An antibody Fv against a Bacillus MerR-type helix-turn-helix protein

The starting design was an antibody Fv that sat on a largely helical surface of a Bacillus HTH MerR-type domain-containing protein.

Target: MDSYKLTKSDVIKIFNTTKETLRFYEEKGLVQPKVGKNNYRLYGNEDLQRISQIFFCKDMGFSIEEIDLVINKRNIINNMNTRI

Starting design: VH: QVQLPESGPRLVKPSETLSLTCSVSGESINNRFQVWTWIRQHPGKGLEWIGNIFFKGTTLYSPSLKTRLTISIDTSKNQFYLRLNSATAADTAVYYCARSGGGSGQPWLFTFAMDVWGQGTTVTVSS VL: DIVMTQSPLSLPVTPGEPASISCRSSQSLLDSKGNSYLDWYLQKPGQSPQLLIYLASKRASGVPDRFSGSGSGTYFTLKISRVEAEDVGVYYCMQNSYLPLTFGQGTKVEIK

Structure prediction before any mutation:
Amino acid sequence: MDSYKLTKSDVIKIFNTTKETLRFYEEKGLVQPKVGKNNYRLYGNEDLQRISQIFFCKDMGFSIEEIDLVINKRNIINNMNTRI
Amino acid sequence: QVQLPESGPRLVKPSETLSLTCSVSGESINNRFQVWTWIRQHPGKGLEWIGNIFFKGTTLYSPSLKTRLTISIDTSKNQFYLRLNSATAADTAVYYCARSGGGSGQPWLFTFAMDVWGQGTTVTVSS
Amino acid sequence: DIVMTQSPLSLPVTPGEPASISCRSSQSLLDSKGNSYLDWYLQKPGQSPQLLIYLASKRASGVPDRFSGSGSGTYFTLKISRVEAEDVGVYYCMQNSYLPLTFGQGTKVEIK
Repeated sequence: MDSYKLTKSDVIKIFNTTKETLRFYEEKGLVQPKVGKNNYRLYGNEDLQRISQIFFCKDMGFSIEEIDLVINKRNIINNMNTRI
Repeated sequence: QVQLPESGPRLVKPSETLSLTCSVSGESINNRFQVWTWIRQHPGKGLEWIGNIFFKGTTLYSPSLKTRLTISIDTSKNQFYLRLNSATAADTAVYYCARSGGGSGQPWLFTFAMDVWGQGTTVTVSS
Repeated sequence: DIVMTQSPLSLPVTPGEPASISCRSSQSLLDSKGNSYLDWYLQKPGQSPQLLIYLASKRASGVPDRFSGSGSGTYFTLKISRVEAEDVGVYYCMQNSYLPLTFGQGTKVEIK
């Protein structure tokens, strides 16, 4: 389900990040944007929420493994509440 | 604590540019977890989203207004702005600025929900 | 554009009784994780709108627990378990899954 289609360049500016960082998150399965023709990544509302979550967890001191657990594999709300 | 007063001329002549300022106090708008939003309310039509701006200047615009619309941000003044060119009577409304993003103090739940609103300013487009 | 349809448009209430407002979207607001991007706002007389509920069911900071949101996909409900006099105003739902962001027409809640 896609709400709107942002480019990788849009997302880099929105979050003040880098293409290398977004590639790393995709390779780790933390962000799964749609892939359009020409292999361009298209980011929607779910992707923005996910990327915001990743950056917030990093600011809280979570490791990549902890972020993966919080976002992909365990009860995200309970883990975030104990850190806030 | 966070306040978003809107300011600008209350009367705009047709064909001129409607220009508003939102002055953010109580926090910095230089914040990757927040989105700054303009909304308007027509007396008979309810609420209408105009557009957003992110802290580094990326914008999302309502398609119906996009050709006339500019939203901009000045993080050094902690302000963001609305310009709507070629005003008509249909642009008469109460204009609000609002904060979105990590609403309700939970940045991990980033959405476009608007958790802080300005007081609103009435703009009339009339001769 | 996604059309948001509220029902009823006018809701007279008696303090102390429950109230319920529905909102239907012309397309599903679900994401792949089960979140529905649906907000509820209250605009009290003479005031700006204020956020009550986001992500269909989450209460905004400072919102009393008598307000609850439920629903998923295309059909959503806001419930007030016991209406208070201060709850009068116009209630709006808003979707933020698609651009442009769109609001329902509003439901005016007033004391009988």

All structures and binding effects described here were estimated by modeling, and none was tested experimentally. Numbering is sequential along each chain. H: and L: mark the binder's heavy and light chains, target residues have no prefix, and the parent is the best design at the time.

In the starting pose, H:R32 and H:F33 of CDR-H1 lay against F55, while CDR-H2 covered I14 and N16. CDR-H3 ran along the helix bearing Q49, S52 and F56. The light chain met the polar N45, E46 and Q49, along with S3 and Y4.

1. H:W108P was predicted to be detrimental to binding. The CDR-H3 tryptophan had rested against Q53, F56 and M80, whereas proline reached only F56, and H:F110 lost its backbone hydrogen bond to Q49. The smaller ring probably left this partly hydrophobic patch less well covered.

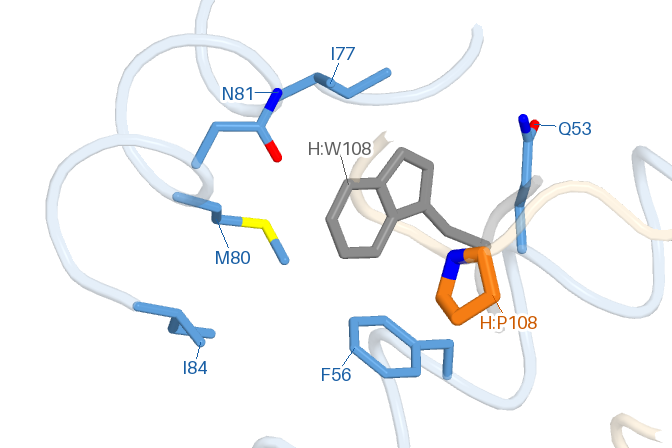
H:W108P near Q53, F56 and M80, with the old side chain gray, the new one orange and target residues blue. These views use one predicted model apiece and draw its polar contacts as dashes; the description keeps to bonds found in a majority of the models.

2. After H:R32S + H:F55Y, the binder was expected to hold the target far more loosely than the parent. Arginine had hydrogen-bonded to the F15 backbone and lain against F55, while H:F55 had touched N16. The variant could not be placed reliably, so serine's short reach is only a possible cause.

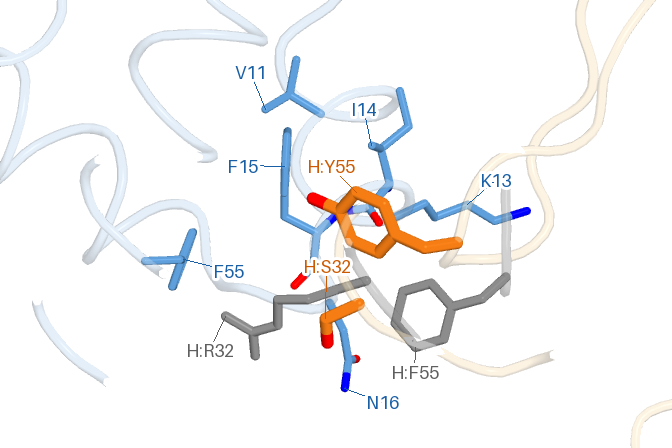
H:R32S + H:F55Y laid onto the parent's pose near F15, N16 and F55.

3. H:W108P + L:N96D + L:S97N + L:P100V made the binder more potent in the model, and this variant became the parent. The pose shifted, and H:P108 now touched both F56 and M80. In CDR-L3, L:D96 kept the backbone hydrogen bond to N45, L:N97 gave up the one to S3, L:V100 reached Y4, and L:L99 gained L6, G44 and N45. Since the proline alone had been unfavorable, the reseated light-chain loop probably compensated for it or changed its fit.

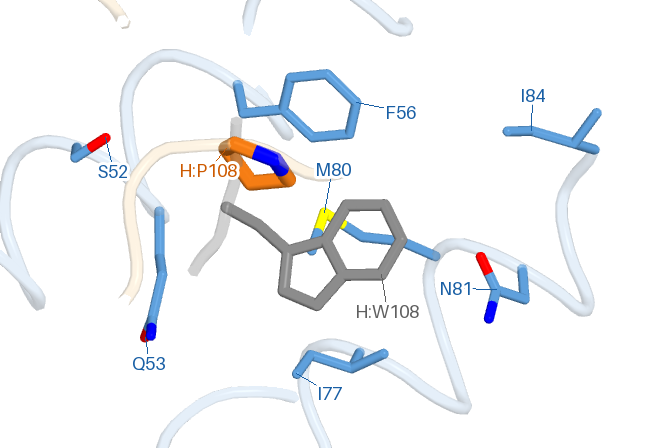
H:W108P near S52, F56 and M80.

4. With H:R32M + H:F55V + H:F112L + L:D31N, predicted binding dropped sharply. Methionine still lay against F15 and F55, but could make neither arginine's hydrogen bond to the F15 backbone nor the salt bridge to D59 seen in this parent. H:V55 and H:L112 had no lasting contacts. Any relief from removing the negative charge beside E46 was apparently outweighed.

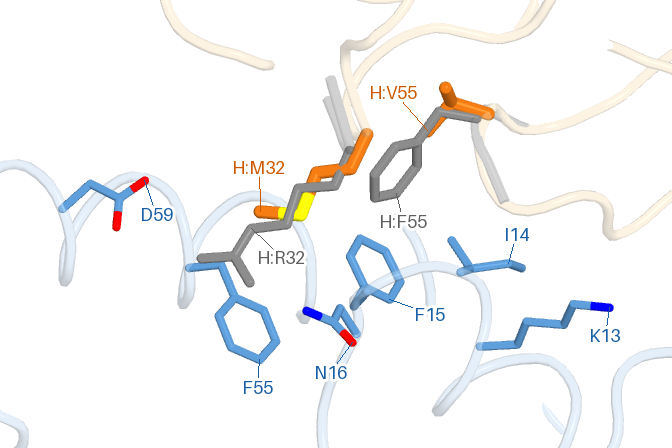
H:R32M + H:F55V near F15, N16, F55 and D59.

5. Carrying H:R32K + H:F33L, the binder formed a much weaker computed interaction than the parent. Lysine kept the charge but none of arginine's contacts, and leucine only grazed S52 and F56 where phenylalanine had packed against F55 and F56. CDR-H2 also lost contacts. Flat guanidinium and phenyl groups may suit this aromatic patch better than flexible or branched chains.

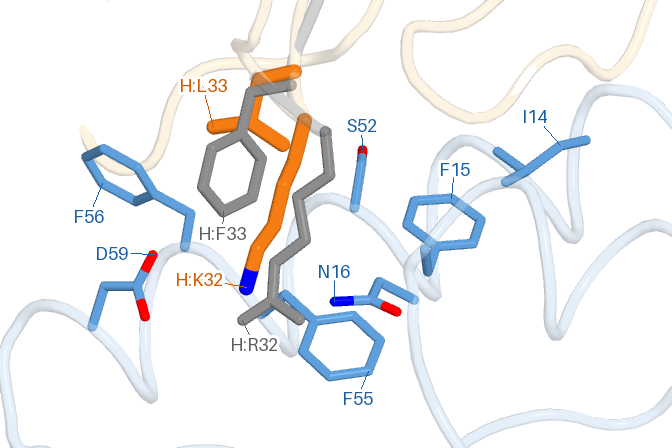
H:R32K + H:F33L near F15, F55, F56 and D59.

6. H:K56R + H:T59S + L:S32A + L:Y37K was modeled as strongly detrimental. H:R56 stayed against K13 and N16 but lost the backbone hydrogen bond to K13, and H:S59 only brushed Y4. In CDR-L1, alanine lost both hydrogen bonds to E46, and lysine scarcely reached Q49, where tyrosine had packed. H:R32 also parted from D59. The cost was plausibly spread over both chains.

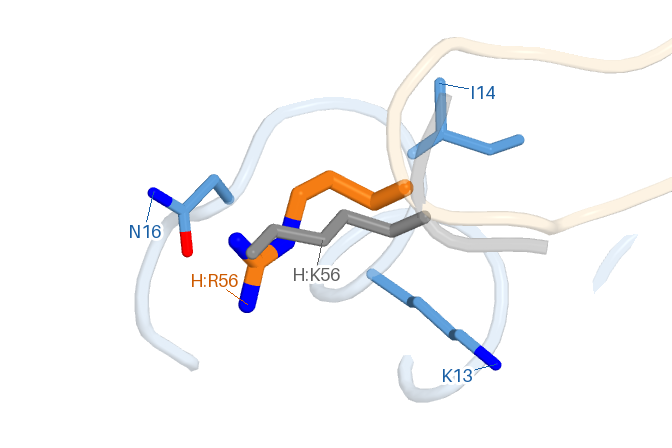
H:K56R near K13, I14 and N16.

7. After H:P108W + H:L109E + L:D96N + L:V100P, the predicted hold on the target was looser than the parent's. The restored tryptophan reached Q53, C57, V70 and I71, while glutamate, like leucine, hardly met Q49. However, L:P100 left Y4, L:L99 left L6, and both the H:R32 salt bridge and the H:F110 backbone bond to Q49 disappeared. The larger ring did not appear to repay these losses.

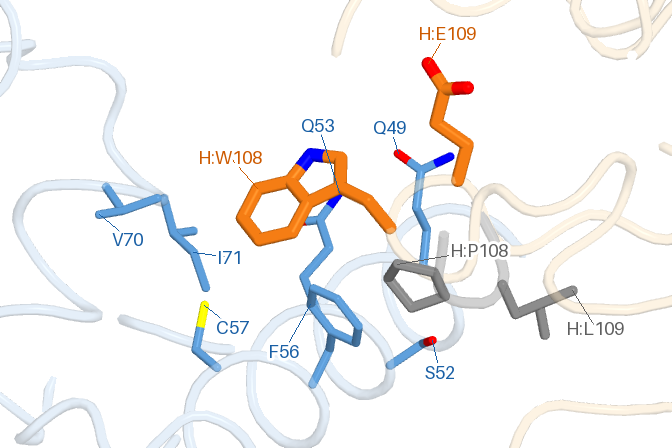
H:P108W + H:L109E near Q49, Q53, C57, V70 and I71.

8. H:L109T + H:F110S raised predicted potency, and both mutations were carried forward. The backbone hydrogen bond to Q49 moved from H:F110 to H:T109, leaving H:S110 in only slight contact. H:F33 and H:P108 gained S52, and H:P107 regained F56. Replacing two bulky hydrophobic residues with small polar ones may have let CDR-H3 settle closer to the helix.

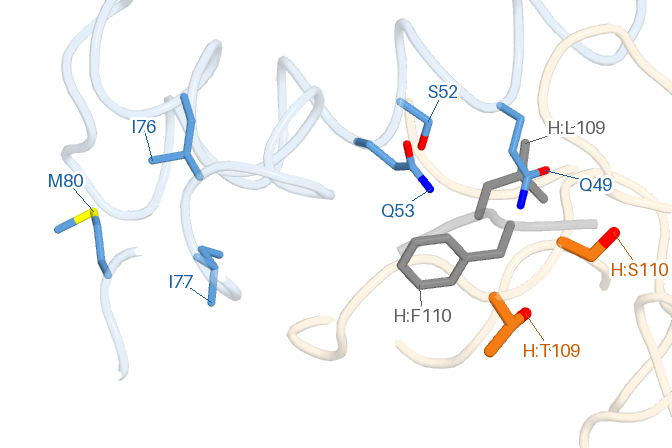
H:L109T + H:F110S near Q49, S52 and Q53.

9. With H:R32L + H:F54I + H:P107S + L:K33E, binding fell steeply in the model. The parent's residues had supplied the hydrogen bond to F15, packing against I14 and F56, and a salt bridge from L:K33 to E46. Glutamate might repel E46, even while complementing nearby R50. No trustworthy pose emerged, so the cause remained uncertain.

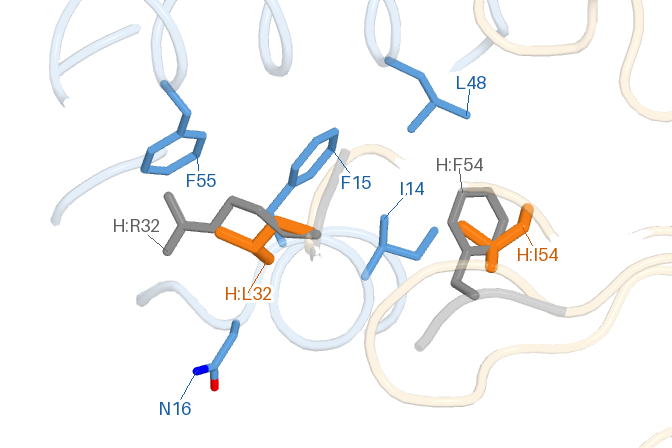
H:R32L + H:F54I laid onto the parent's pose near I14, F15 and F55.

10. Carrying L:D96S, the binder formed a stronger predicted interaction, and the variant became the parent. Serine kept the backbone hydrogen bond to N45 and added another to the same residue. H:S110 gained a hydrogen bond to Q49 and L:Y37 reached E46, although L:L99 left Y4. A small neutral hydroxyl, able to donate or accept, seemed a better partner for N45 than a carboxylate.

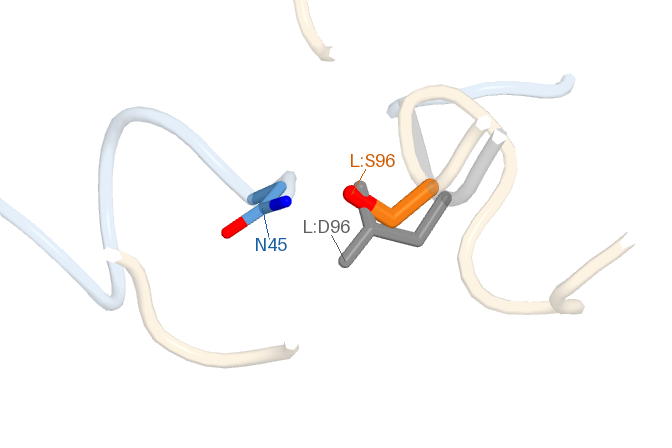
L:D96S beside N45.

11. H:T58R + H:T111W was computed to be highly detrimental. Arginine added a salt bridge to D10. Tryptophan packed against F15, L48, Q49 and S52 and made hydrogen bonds, where threonine had made only glancing contact. Yet the pose shifted, taking H:R32 off the F15 and F55 side chains and H:F33 off F55. The added bulk may have displaced more valuable CDR-H1 packing.

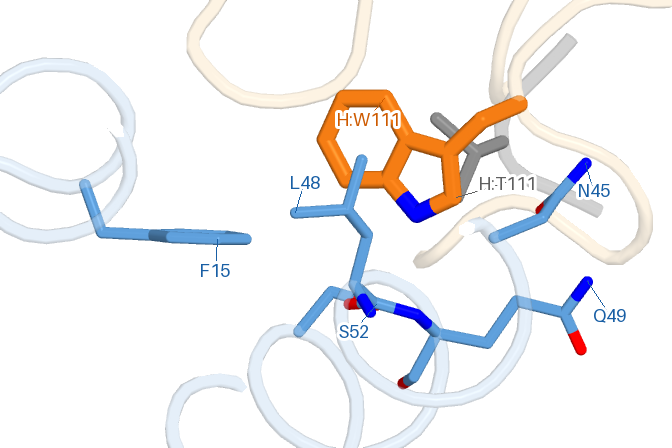
H:T111W near F15, N45, L48, Q49 and S52.

12. After H:F54R, the binder was expected to grip the target far more loosely than the parent. This CDR-H2 phenylalanine had packed against I14, and the variant had no dependable pose. A charged group was probably a poor match for that hydrophobic spot.

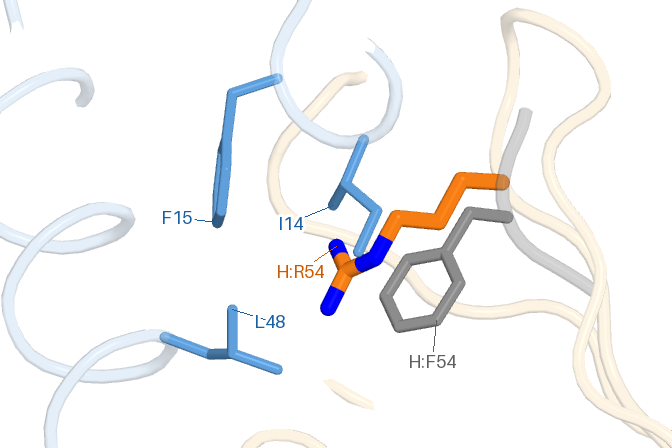
H:F54R near I14, F15 and L48.

13. H:F33Y + H:F54Y + H:P107G + L:D31L left the binder much less potent in the model. H:Y54 kept I14 and L:L31 kept E46. H:Y33 gained a backbone hydrogen bond to S52 but lost F55, and glycine surrendered most of proline's packing against F56, M80 and N81. The hydrogen bonds from H:S110 to Q49 and from the L:S96 side chain to N45 also vanished. A more flexible CDR-H3 may have contributed.

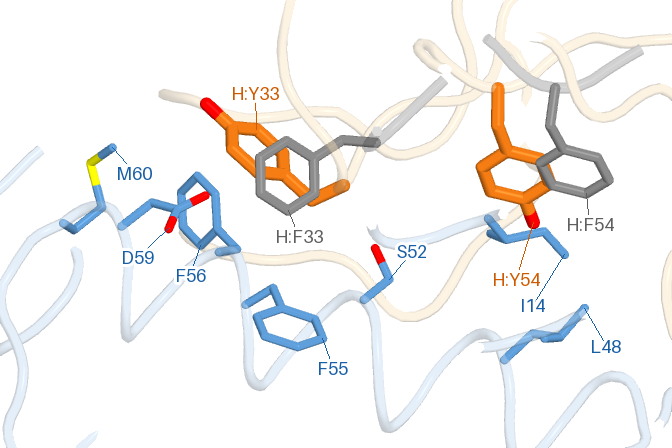
H:F33Y + H:F54Y near I14, S52, F55 and F56.

14. With H:K56H + H:P108F + H:T111Y + L:S32R, predicted binding dropped greatly. L:R32 formed salt bridges to E46 and D47, H:Y111 packed against F15, L48 and S52, and H:F108 traded S52 for Q53, I76 and M80. Histidine lost K13, and H:S110 lost its hydrogen bond to Q49. These modest losses did not readily explain so large a decline.

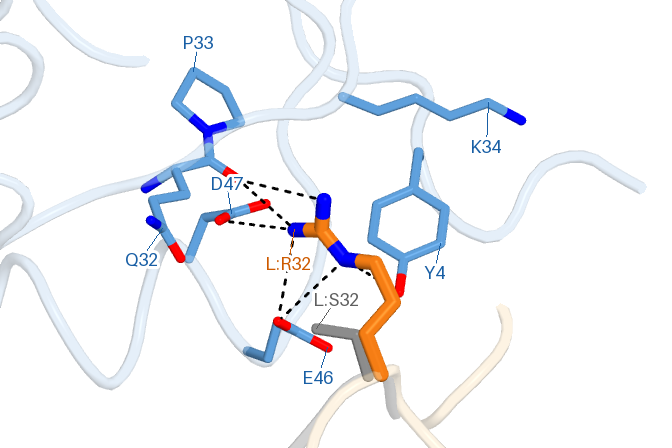
L:S32R near Y4, Q32, E46 and D47.

15. Carrying H:T111H + L:Y98H, the binder formed a weaker modeled interaction than the parent. H:H111 reached F15 and L48, but L:H98 only skimmed S3, where tyrosine had packed. The H:S110 bond to Q49 and the L:Y37 contact with E46 were lost. A ring at H:111 may again have disturbed its neighbors, although this was never tested alone.

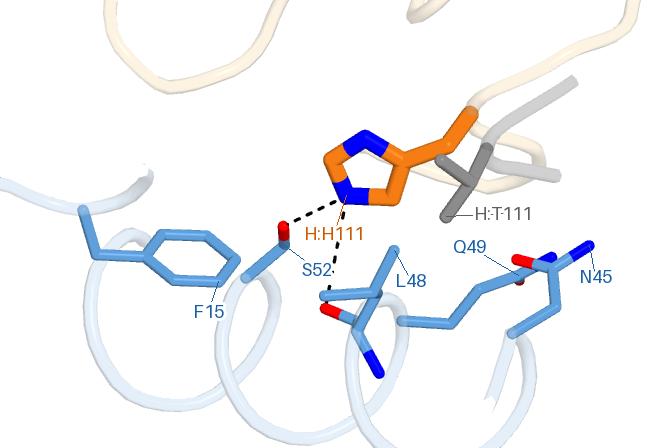
H:T111H near F15, L48 and Q49.

16. L:L55Y was predicted to be about neutral, and the parent was retained. The CDR-L2 tyrosine packed against and hydrogen-bonded to Q49, which leucine had hardly reached. H:T111 also gained a hydrogen bond to Q49, while H:S110 lost its own. The glutamine seemed to exchange partners without net benefit.

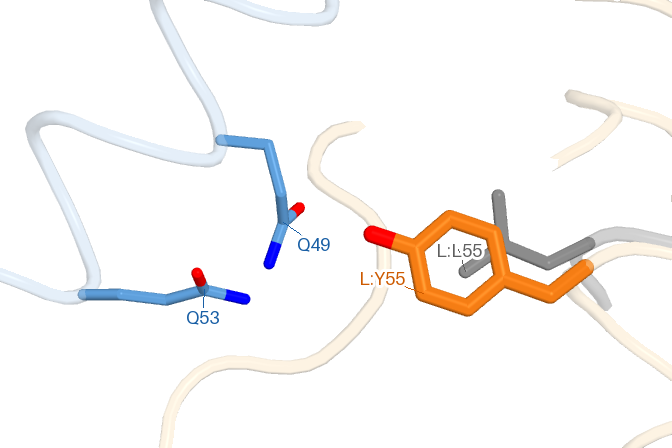
L:L55Y near Q49 and Q53.

The best design was variant 10, which carried H:W108P + H:L109T + H:F110S + L:N96S + L:S97N + L:P100V. It had a confidently modeled interface and was predicted to bind far better than the starting design.

Final design: VH: QVQLPESGPRLVKPSETLSLTCSVSGESINNRFQVWTWIRQHPGKGLEWIGNIFFKGTTLYSPSLKTRLTISIDTSKNQFYLRLNSATAADTAVYYCARSGGGSGQPPTSTFAMDVWGQGTTVTVSS VL: DIVMTQSPLSLPVTPGEPASISCRSSQSLLDSKGNSYLDWYLQKPGQSPQLLIYLASKRASGVPDRFSGSGSGTYFTLKISRVEAEDVGVYYCMQSNYLVLTFGQGTKVEIK

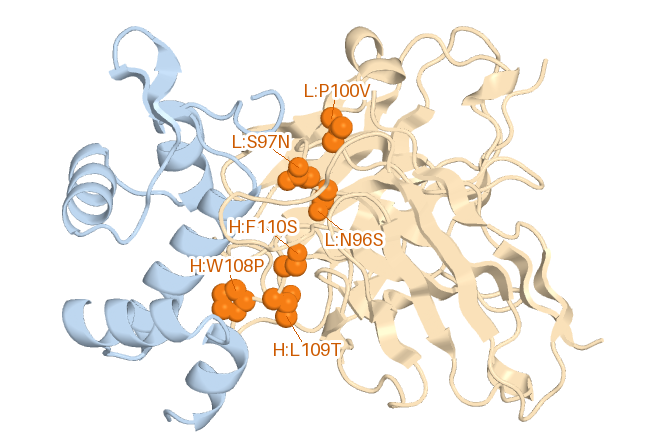
The final complex, with the target pale blue, the binder pale orange and side chains that differ from the start as orange spheres.

The predictions favored a heavy chain that covered the target's hydrophobic patches: H:R32 on F55 and the F15 backbone, H:F33 on F55 and F56, and H:F54 on I14. H:F55 and H:K56 covered N16. Every variant that altered CDR-H1 or CDR-H2 fared far worse, although only H:F54R was tested alone. In CDR-H3, the favored arrangement placed prolines at H:107 and H:108 against F56, followed by small polar residues near Q49. H:P108 succeeded only in a variant that also changed CDR-L3.

On the polar side, the models favored serine at L:96 for N45, and retained L:S32 and L:K33 for E46 and L:Y37 against Q49. Nonpolar L:L99 and L:V100 accompanied a closer fit near the target's N-terminus. The changes to avoid, by these predictions, were arginine at H:54 and, less certainly, replacement of H:R32 or a ring at H:111. Large side chains that added contacts did not improve predicted binding when established contacts were lost with them.